# Nanobody edits against ribosomal protein L7AE

The target was LSU ribosomal protein L7AE from Bacillales, or possibly one domain of it.

Target sequence: MDKVHQMLGMAMRAGKVVSGEEQVVSAIRSGAASLVFLSDDAASNARKKITDKCTHYRVPLVTVGSREALGRAIGKPERVTVAVTDPGFADAMRKWCE

Starting nanobody, numbered sequentially along the chain: QVQLVESGGGLVQAGGSLRLSCAASGFTLKKAISYWYRQAPGKEREWVAAIFGSGSITEYADSVKGRFTISRDNAKNTVYLQMNSLKPEDTAVYYCYVTGFRVYWGQGTQVTVSA

Structure prediction before any mutation:
Amino acid sequence: MDKVHQMLGMAMRAGKVVSGEEQVVSAIRSGAASLVFLSDDAASNARKKITDKCTHYRVPLVTVGSREALGRAIGKPERVTVAVTDPGFADAMRKWCE
Amino acid sequence: QVQLVESGGGLVQAGGSLRLSCAASGFTLKKAISYWYRQAPGKEREWVAAIFGSGSITEYADSVKGRFTISRDNAKNTVYLQMNSLKPEDTAVYYCYVTGFRVYWGQGTQVTVSA
Repeated sequence: MDKVHQMLGMAMRAGKVVSGEEQVVSAIRSGAASLVFLSDDAASNARKKITDKCTHYRVPLVTVGSREALGRAIGKPERVTVAVTDPGFADAMRKWCE
Repeated sequence: QVQLVESGGGLVQAGGSLRLSCAASGFTLKKAISYWYRQAPGKEREWVAAIFGSGSITEYADSVKGRFTISRDNAKNTVYLQMNSLKPEDTAVYYCYVTGFRVYWGQGTQVTVSA
């Protein structure tokens, strides 16, 4: 969990993160999302919507911690979902966190 | 080498039961999100059930609630779909889908429910 949050922070500072349901869905549809994160405490509506989009577009989806922890990782109060928009960061996360 | 292998499909009469299995090798299901999807001829693939995280969160499509149960056996690295009170409209190829840092689809297993 700490490695994931640290890597998200780096990706955010590099401008390679979008967050929030609408932006993440848009990134999934456009092919910009390389890896999507969803908080463990996401409400069922948000969980289903993000899951359906990730499955349809074959985008990897990882559940992690609380929305507070996910938000804090990228400098926000809380976030239910975050997308990494750079394949390089996504590959690095797979290597270090998987 | 990563594999997802579905089994347990077949022909069954309406009202009957089947238990589908999806065995994973090359990675552990314990930390992944596992789904069952199905696709009937001429239709789009649709979500059926999901099991998240430690296995405490399960979700179902409205059309199967109360009839289908998703479960996971971490020791056997296998996810299951218990299908009860089967109806002809449940006829489809059923697919195991697993996601995490990577995504995997199984090859599918045919379920045919006769009237």

Structures and binding effects alike were computed rather than measured.

Round 1. The model suggested that F52L left affinity lower than in the starting design. In the binder's CDR2, Phe52 had rested against target Arg47, and leucine did too. A flat aromatic ring probably covered the arginine better than a smaller, branched side chain could.

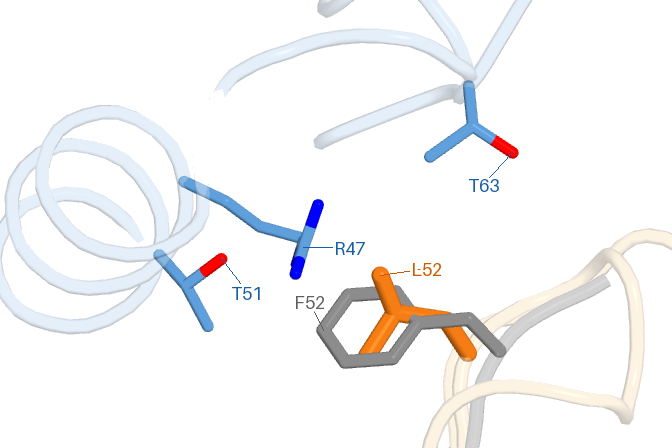
F52L near target Arg47, Thr51 and Thr63, with the old side chain gray, the new one orange and target residues blue. Dashes in these pictures mark polar contacts in a single prediction; the text follows the consensus of the predictions, so the two can differ.

Round 2. The bottom line on T58I+T99N was essentially unchanged predicted binding. Binder position 58 in CDR2 had no lasting target contact with either side chain. In CDR3, Asn99 kept threonine's hydrogen bond to the backbone of target Leu61, added one to that of Val59, and lay against Pro60 and Leu61. The extra contacts brought no net gain, and the starting design remained the running best.

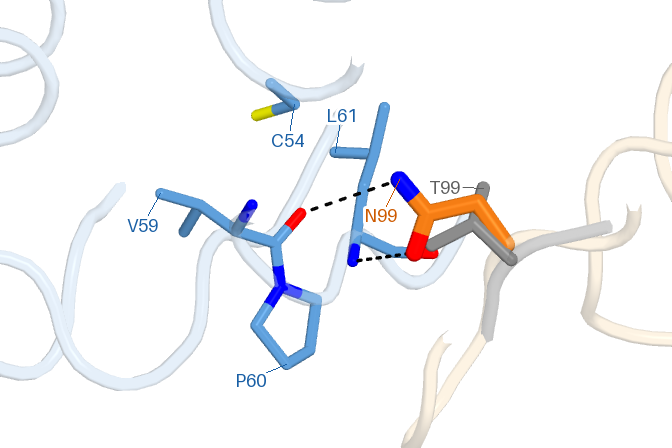
T99N beside target Val59, Pro60 and Leu61.

Round 3. The F101V variant, built from the running best, was predicted to be much the weaker binder. Phe101 in CDR3 had nestled among target Leu35, Phe37, Val62, Met93, Arg94, Cys97 and Glu98, with its backbone hydrogen-bonded to Arg94. The variant could not be placed reliably, but valine was presumably too small to fill this largely hydrophobic pocket.

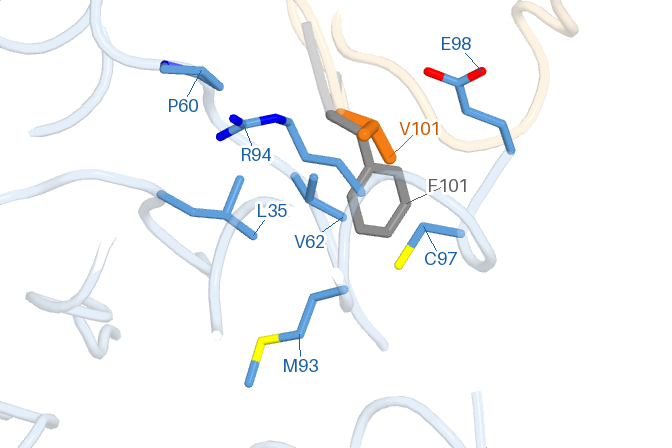
F101V among target Leu35, Val62, Met93 and Cys97.

Round 4. Per the model, Y97A probably impaired recognition of the target severely. Tyr97, at the base of CDR3, had leaned on Thr55 in a target helix, as had binder Tyr37 and Trp105. No dependable pose emerged, though removing the ring may have left a gap in this aromatic cluster.

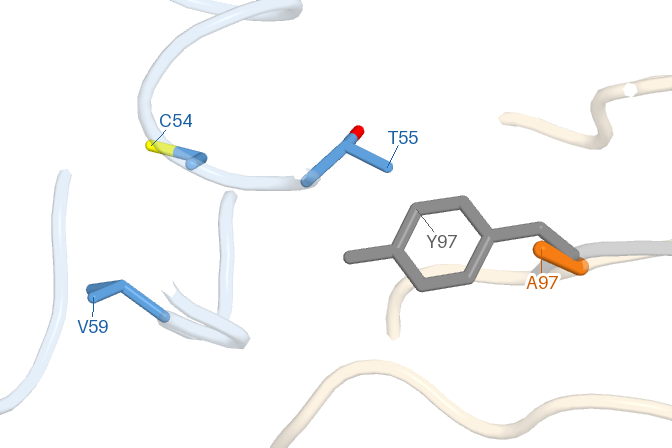
Y97A laid onto the earlier design's pose, near target Cys54, Thr55 and Val59.

Round 5. From what the model said, F101Y+V103F likely diminished binding greatly. In CDR3, Phe101 had occupied the pocket and Val103 had touched target Pro60. The new arrangement was uncertain. Burying a hydroxyl among nonpolar residues, crowding the proline with a ring, or both could have been responsible.

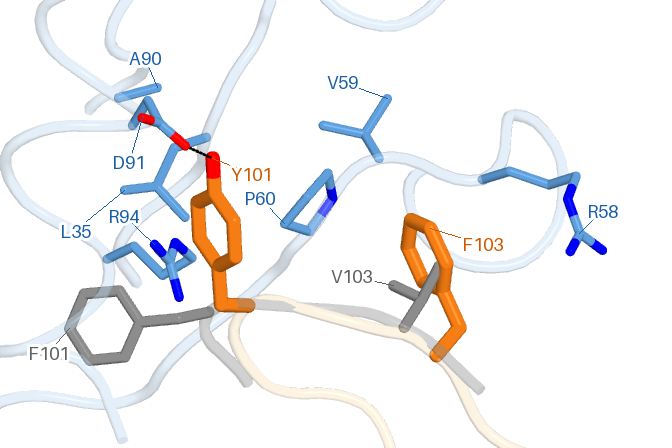
F101Y+V103F near target Leu35, Pro60 and Arg94.

Round 6. Against the running best, I33F+G100I likely lost heavily on predicted binding. Ile33 in CDR1 had contacted Leu61 and Thr63 on a target strand, while Gly100 in CDR3 had made a backbone-to-backbone hydrogen bond with Leu61. The variant had no trustworthy pose, and either larger side chain might have obstructed this close approach.

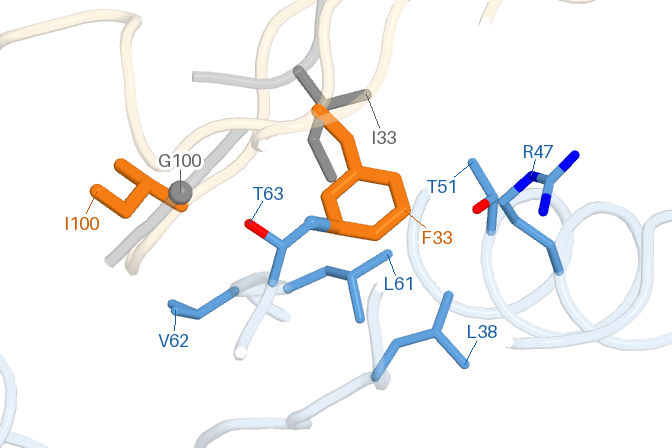
I33F+G100I beside target Leu61, Val62 and Thr63.

Round 7. The model suggested that I57Y+G100N left affinity far lower than before. Ile57 in CDR2 had only grazed target Asp40 and Arg47, whereas tyrosine settled against Arg47. Binder Asn100 kept the backbone bond to target Leu61, and binder Phe101 lost touch with target Glu98. These modest shifts did not explain so large a drop.

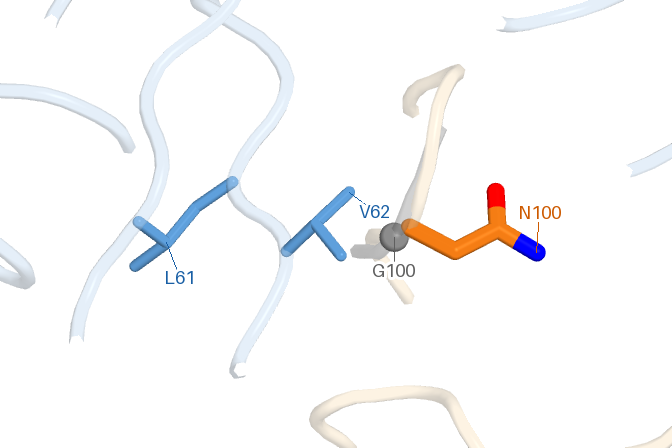
G100N beside target Leu61 and Val62.

Round 8. For F52T+V103W, the bottom line was far poorer predicted binding. The pair removed the ring next to target Arg47 and put a bulky indole where valine had met target Pro60. With no reliable complex to inspect, the loss could not be assigned to either edit.

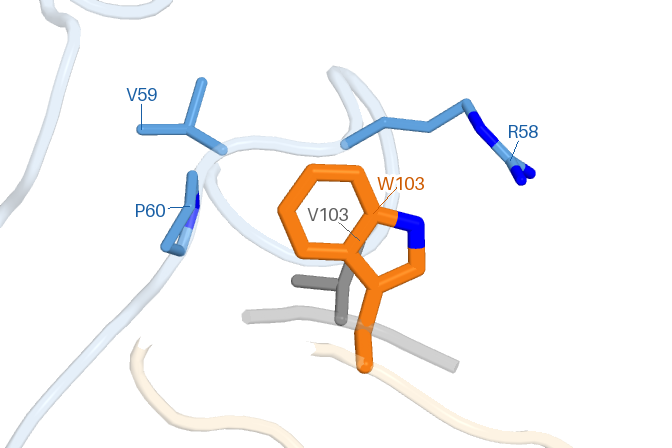
V103W near target Arg58, Val59 and Pro60.

Round 9. Built from the running best, the G100L variant was modelled as a far weaker binder. Leucine reached target Val62, but the backbone bond to Leu61 disappeared. Next door, binder Phe101 lost its hydrogen bond to target Arg94 and its contact with Glu98. Having no side chain, glycine probably let CDR3 sit close to the strand and seat Phe101 fully.

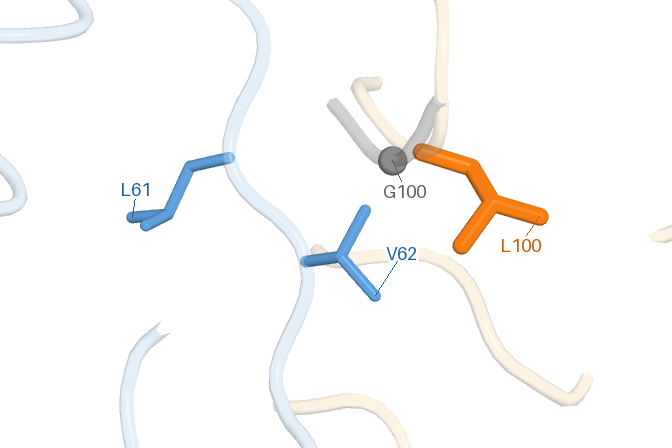
G100L beside target Leu61 and Val62.

Round 10. Per the model, I57V+F101V probably weakened recognition sharply. Binder Ile57 had been marginal to the interface and Phe101 central to it, and the variant found no convincing pose. Since F101V had done similar harm alone in round 3, it was enough to account for the result.

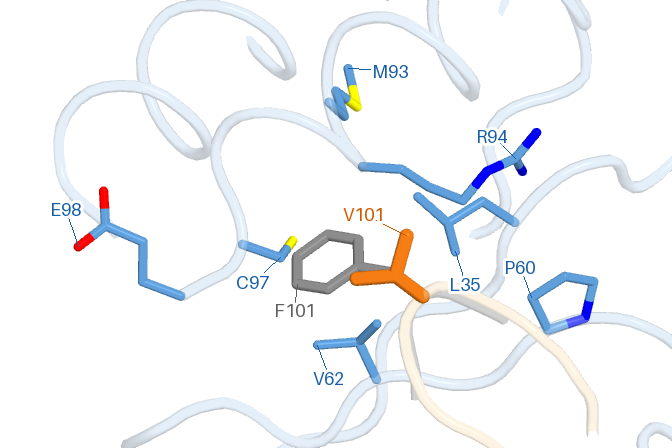
F101V among target Leu35, Val62, Met93 and Arg94.

Round 11. Going by the model, F52Q+T99V likely reduced binding a great deal. Glutamine removed the aromatic face next to target Arg47. Valine resembled threonine in shape but had no hydroxyl to offer the backbone of target Leu61. Either loss could have mattered, and the variant's placement was unresolved.

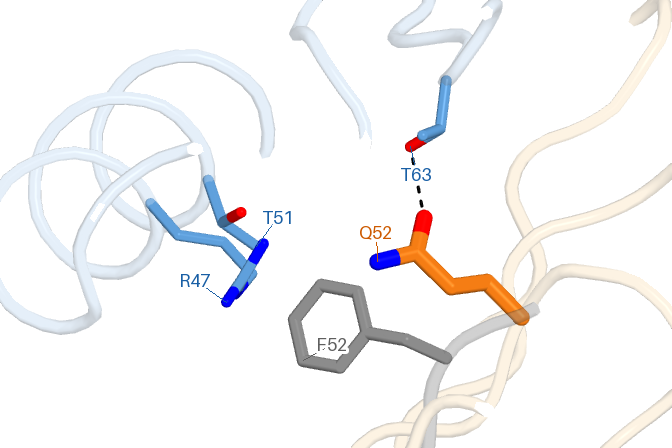
F52Q near target Arg47, Thr51 and Thr63.

Round 12. Against the running best, F101W likely lost by a wide margin on computed binding. Tryptophan retained all of phenylalanine's pocket contacts and also reached target Val4, so the contacts gave no explanation. Taken with valine's result, this suggested a pocket closely matched to a phenyl ring.

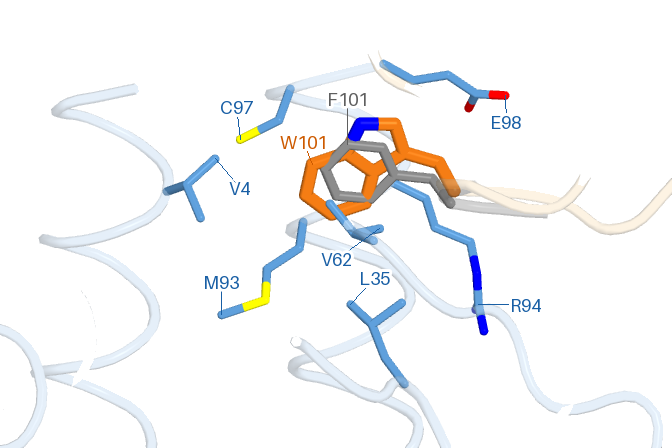
F101W among target Val4, Leu35, Val62 and Met93.

Round 13. The model suggested that I57M+T99I left affinity much lower. The variant's contacts could not be established. Binder Ile57 had hardly engaged the target, while Ile99, like valine, lacked a polar side chain for the backbone of target Leu61. That made T99I the likelier cause, although it was never tried alone.

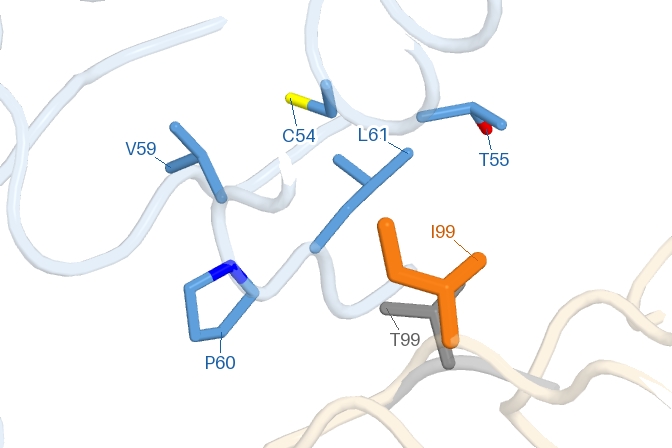
T99I near target Val59, Pro60 and Leu61.

Round 14. The bottom line on V103I was improved predicted binding. Valine had touched only target Pro60, whereas isoleucine extended along the same loop to Arg58 and Val59. Binder Phe52 also gained contact with target Thr51. One extra carbon apparently gave a closer fit without crowding, and this variant became the running best.

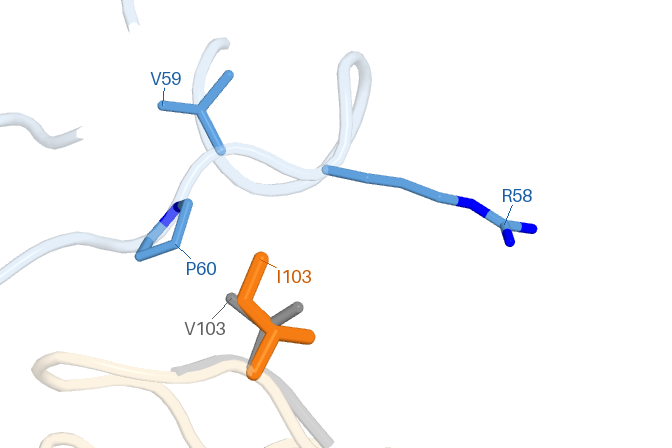
V103I beside target Arg58, Val59 and Pro60.

Round 15. The Y35S variant was built from the new running best and was predicted to be the stronger binder. Tyr35 in CDR1 had originally hydrogen-bonded to target Thr51, but by now only brushed Thr51 and Leu61. Serine made no persistent contact. Elsewhere, binder Glu59 gained a hydrogen bond to target Ser44, and binder Phe52 parted from target Thr51. Removing an underused ring may have let the surfaces settle, though the contacts left the cause unclear. Y35S was carried forward.

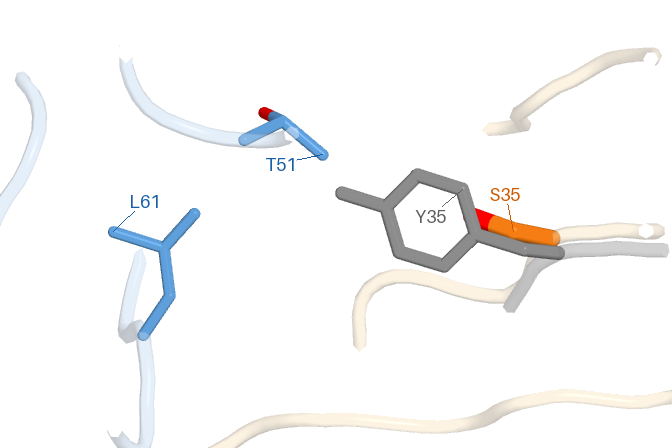
Y35S near target Thr51 and Leu61.

Round 16. Per the model, R102P probably impaired recognition drastically. Arg102 in CDR3 had lain against target Arg94 and Glu98, forming a salt bridge with the latter. No credible pose was obtained. Proline removed the charge and may also have distorted the backbone next to binder Phe101.

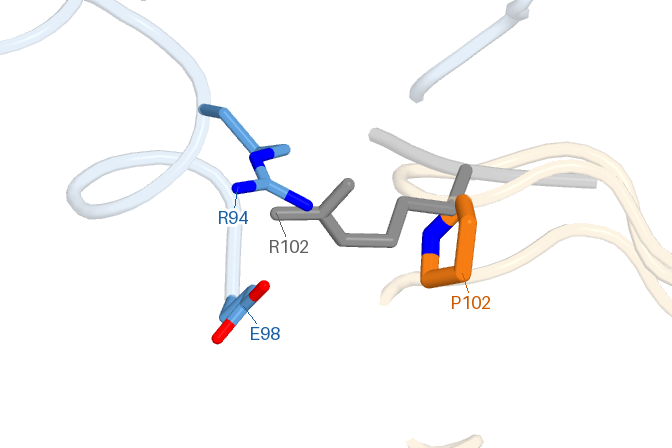
R102P near target Arg94 and Glu98.

Round 17. From what the model said, F52W+R102Q likely diminished binding. Binder Trp52 added target Leu38 and Thr63 to its Arg47 contact, but binder Gln102 gave up the salt bridge to target Glu98. Binder Phe101 also lost its contact with target Phe37 and its bond to Arg94. The CDR3 losses may have outweighed the broader packing, but neither edit was isolated.

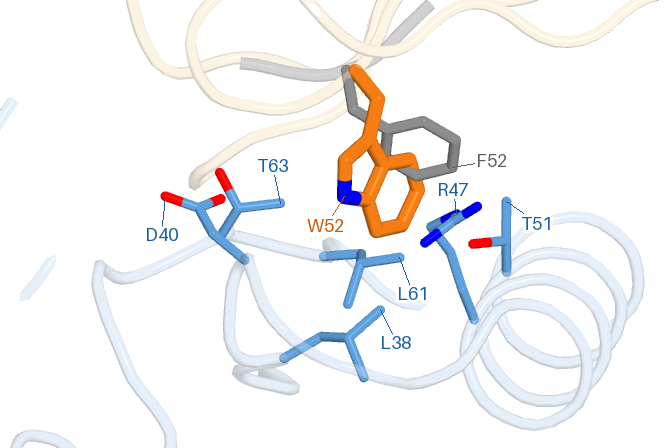
F52W near target Leu38, Arg47 and Thr63.

Round 18. Against the running best, F52Y+G55K likely won on predicted binding. Binder Tyr52 kept a ring on target Arg47 and added packing and a hydrogen bond with Thr51. Also in CDR2, Lys55 reached target Asp40, where glycine had made no stable contact. Their charges were complementary, although no salt bridge was seen. The backbone of binder Lys31 gained a hydrogen bond to target Thr63, while binder Glu59 lost its bond to target Ser44. Either edit could have supplied the gain, and both were kept.

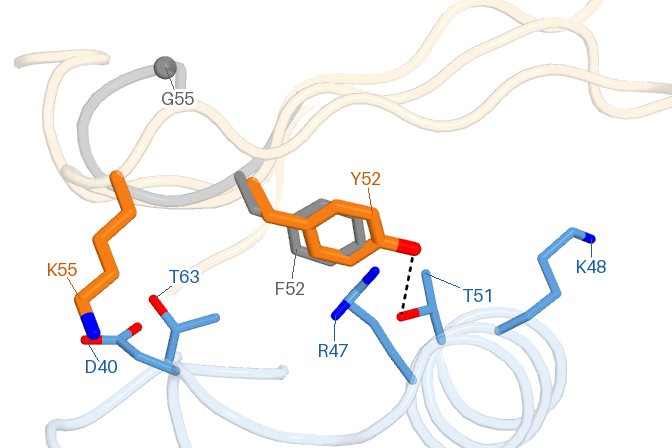
F52Y+G55K near target Asp40, Arg47 and Thr51.

Round 19. The model suggested that T99N+I103M left affinity lower than before. Binder Asn99 repeated its round 2 contacts, and Met103 met the same target loop residues as isoleucine. Binder Lys31 and Ser54 made new hydrogen bonds to target Thr63 and Asp40, respectively. However, binder Tyr37 lost its hold on target Thr55, and binder Tyr52 its bond to target Thr51. Loosening at that helix may have been the cost, and neither edit was kept.

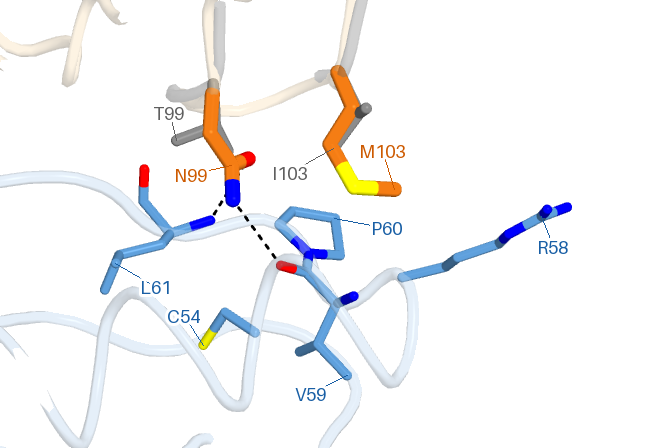
T99N+I103M beside target Arg58, Val59, Pro60 and Leu61.

The best design overall was that of round 18, carrying Y35S+F52Y+G55K+V103I. It was predicted to bind far better than the start, with a confidently modelled interface.

Final sequence: QVQLVESGGGLVQAGGSLRLSCAASGFTLKKAISSWYRQAPGKEREWVAAIYGSKSITEYADSVKGRFTISRDNAKNTVYLQMNSLKPEDTAVYYCYVTGFRIYWGQGTQVTVSA

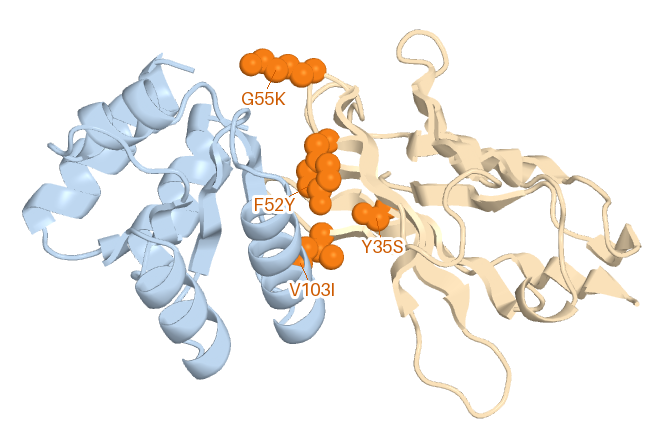
The final complex, with the target pale blue, the binder pale orange and side chains that differ from the start as orange spheres.

For this target, the predictions favored an interface anchored by CDR3. Binder Phe101 filled the hydrophobic pocket, while Gly100 and a small polar residue at 99 bonded to the backbone of target Leu61. Binder Arg102 supplied a positive charge for target Glu98, and Ile103 gave moderate aliphatic bulk against the target loop around Pro60. Along the target helix, the predictions favored binder Tyr37 and Tyr97 at target Thr55, and an aromatic residue at binder position 52 against target Arg47, which also formed a salt bridge with binder Glu59. On the binder, Tyr52 paired with Lys55 did best, and serine was preferred to tyrosine at 35.

The predictions argued most directly against shrinking or enlarging binder Phe101, adding bulk at 100, removing the ring at 97 or 52, and placing proline at 102. Nonpolar residues at 99 and aromatic ones at 103 also looked unfavorable, though only on the evidence of paired edits.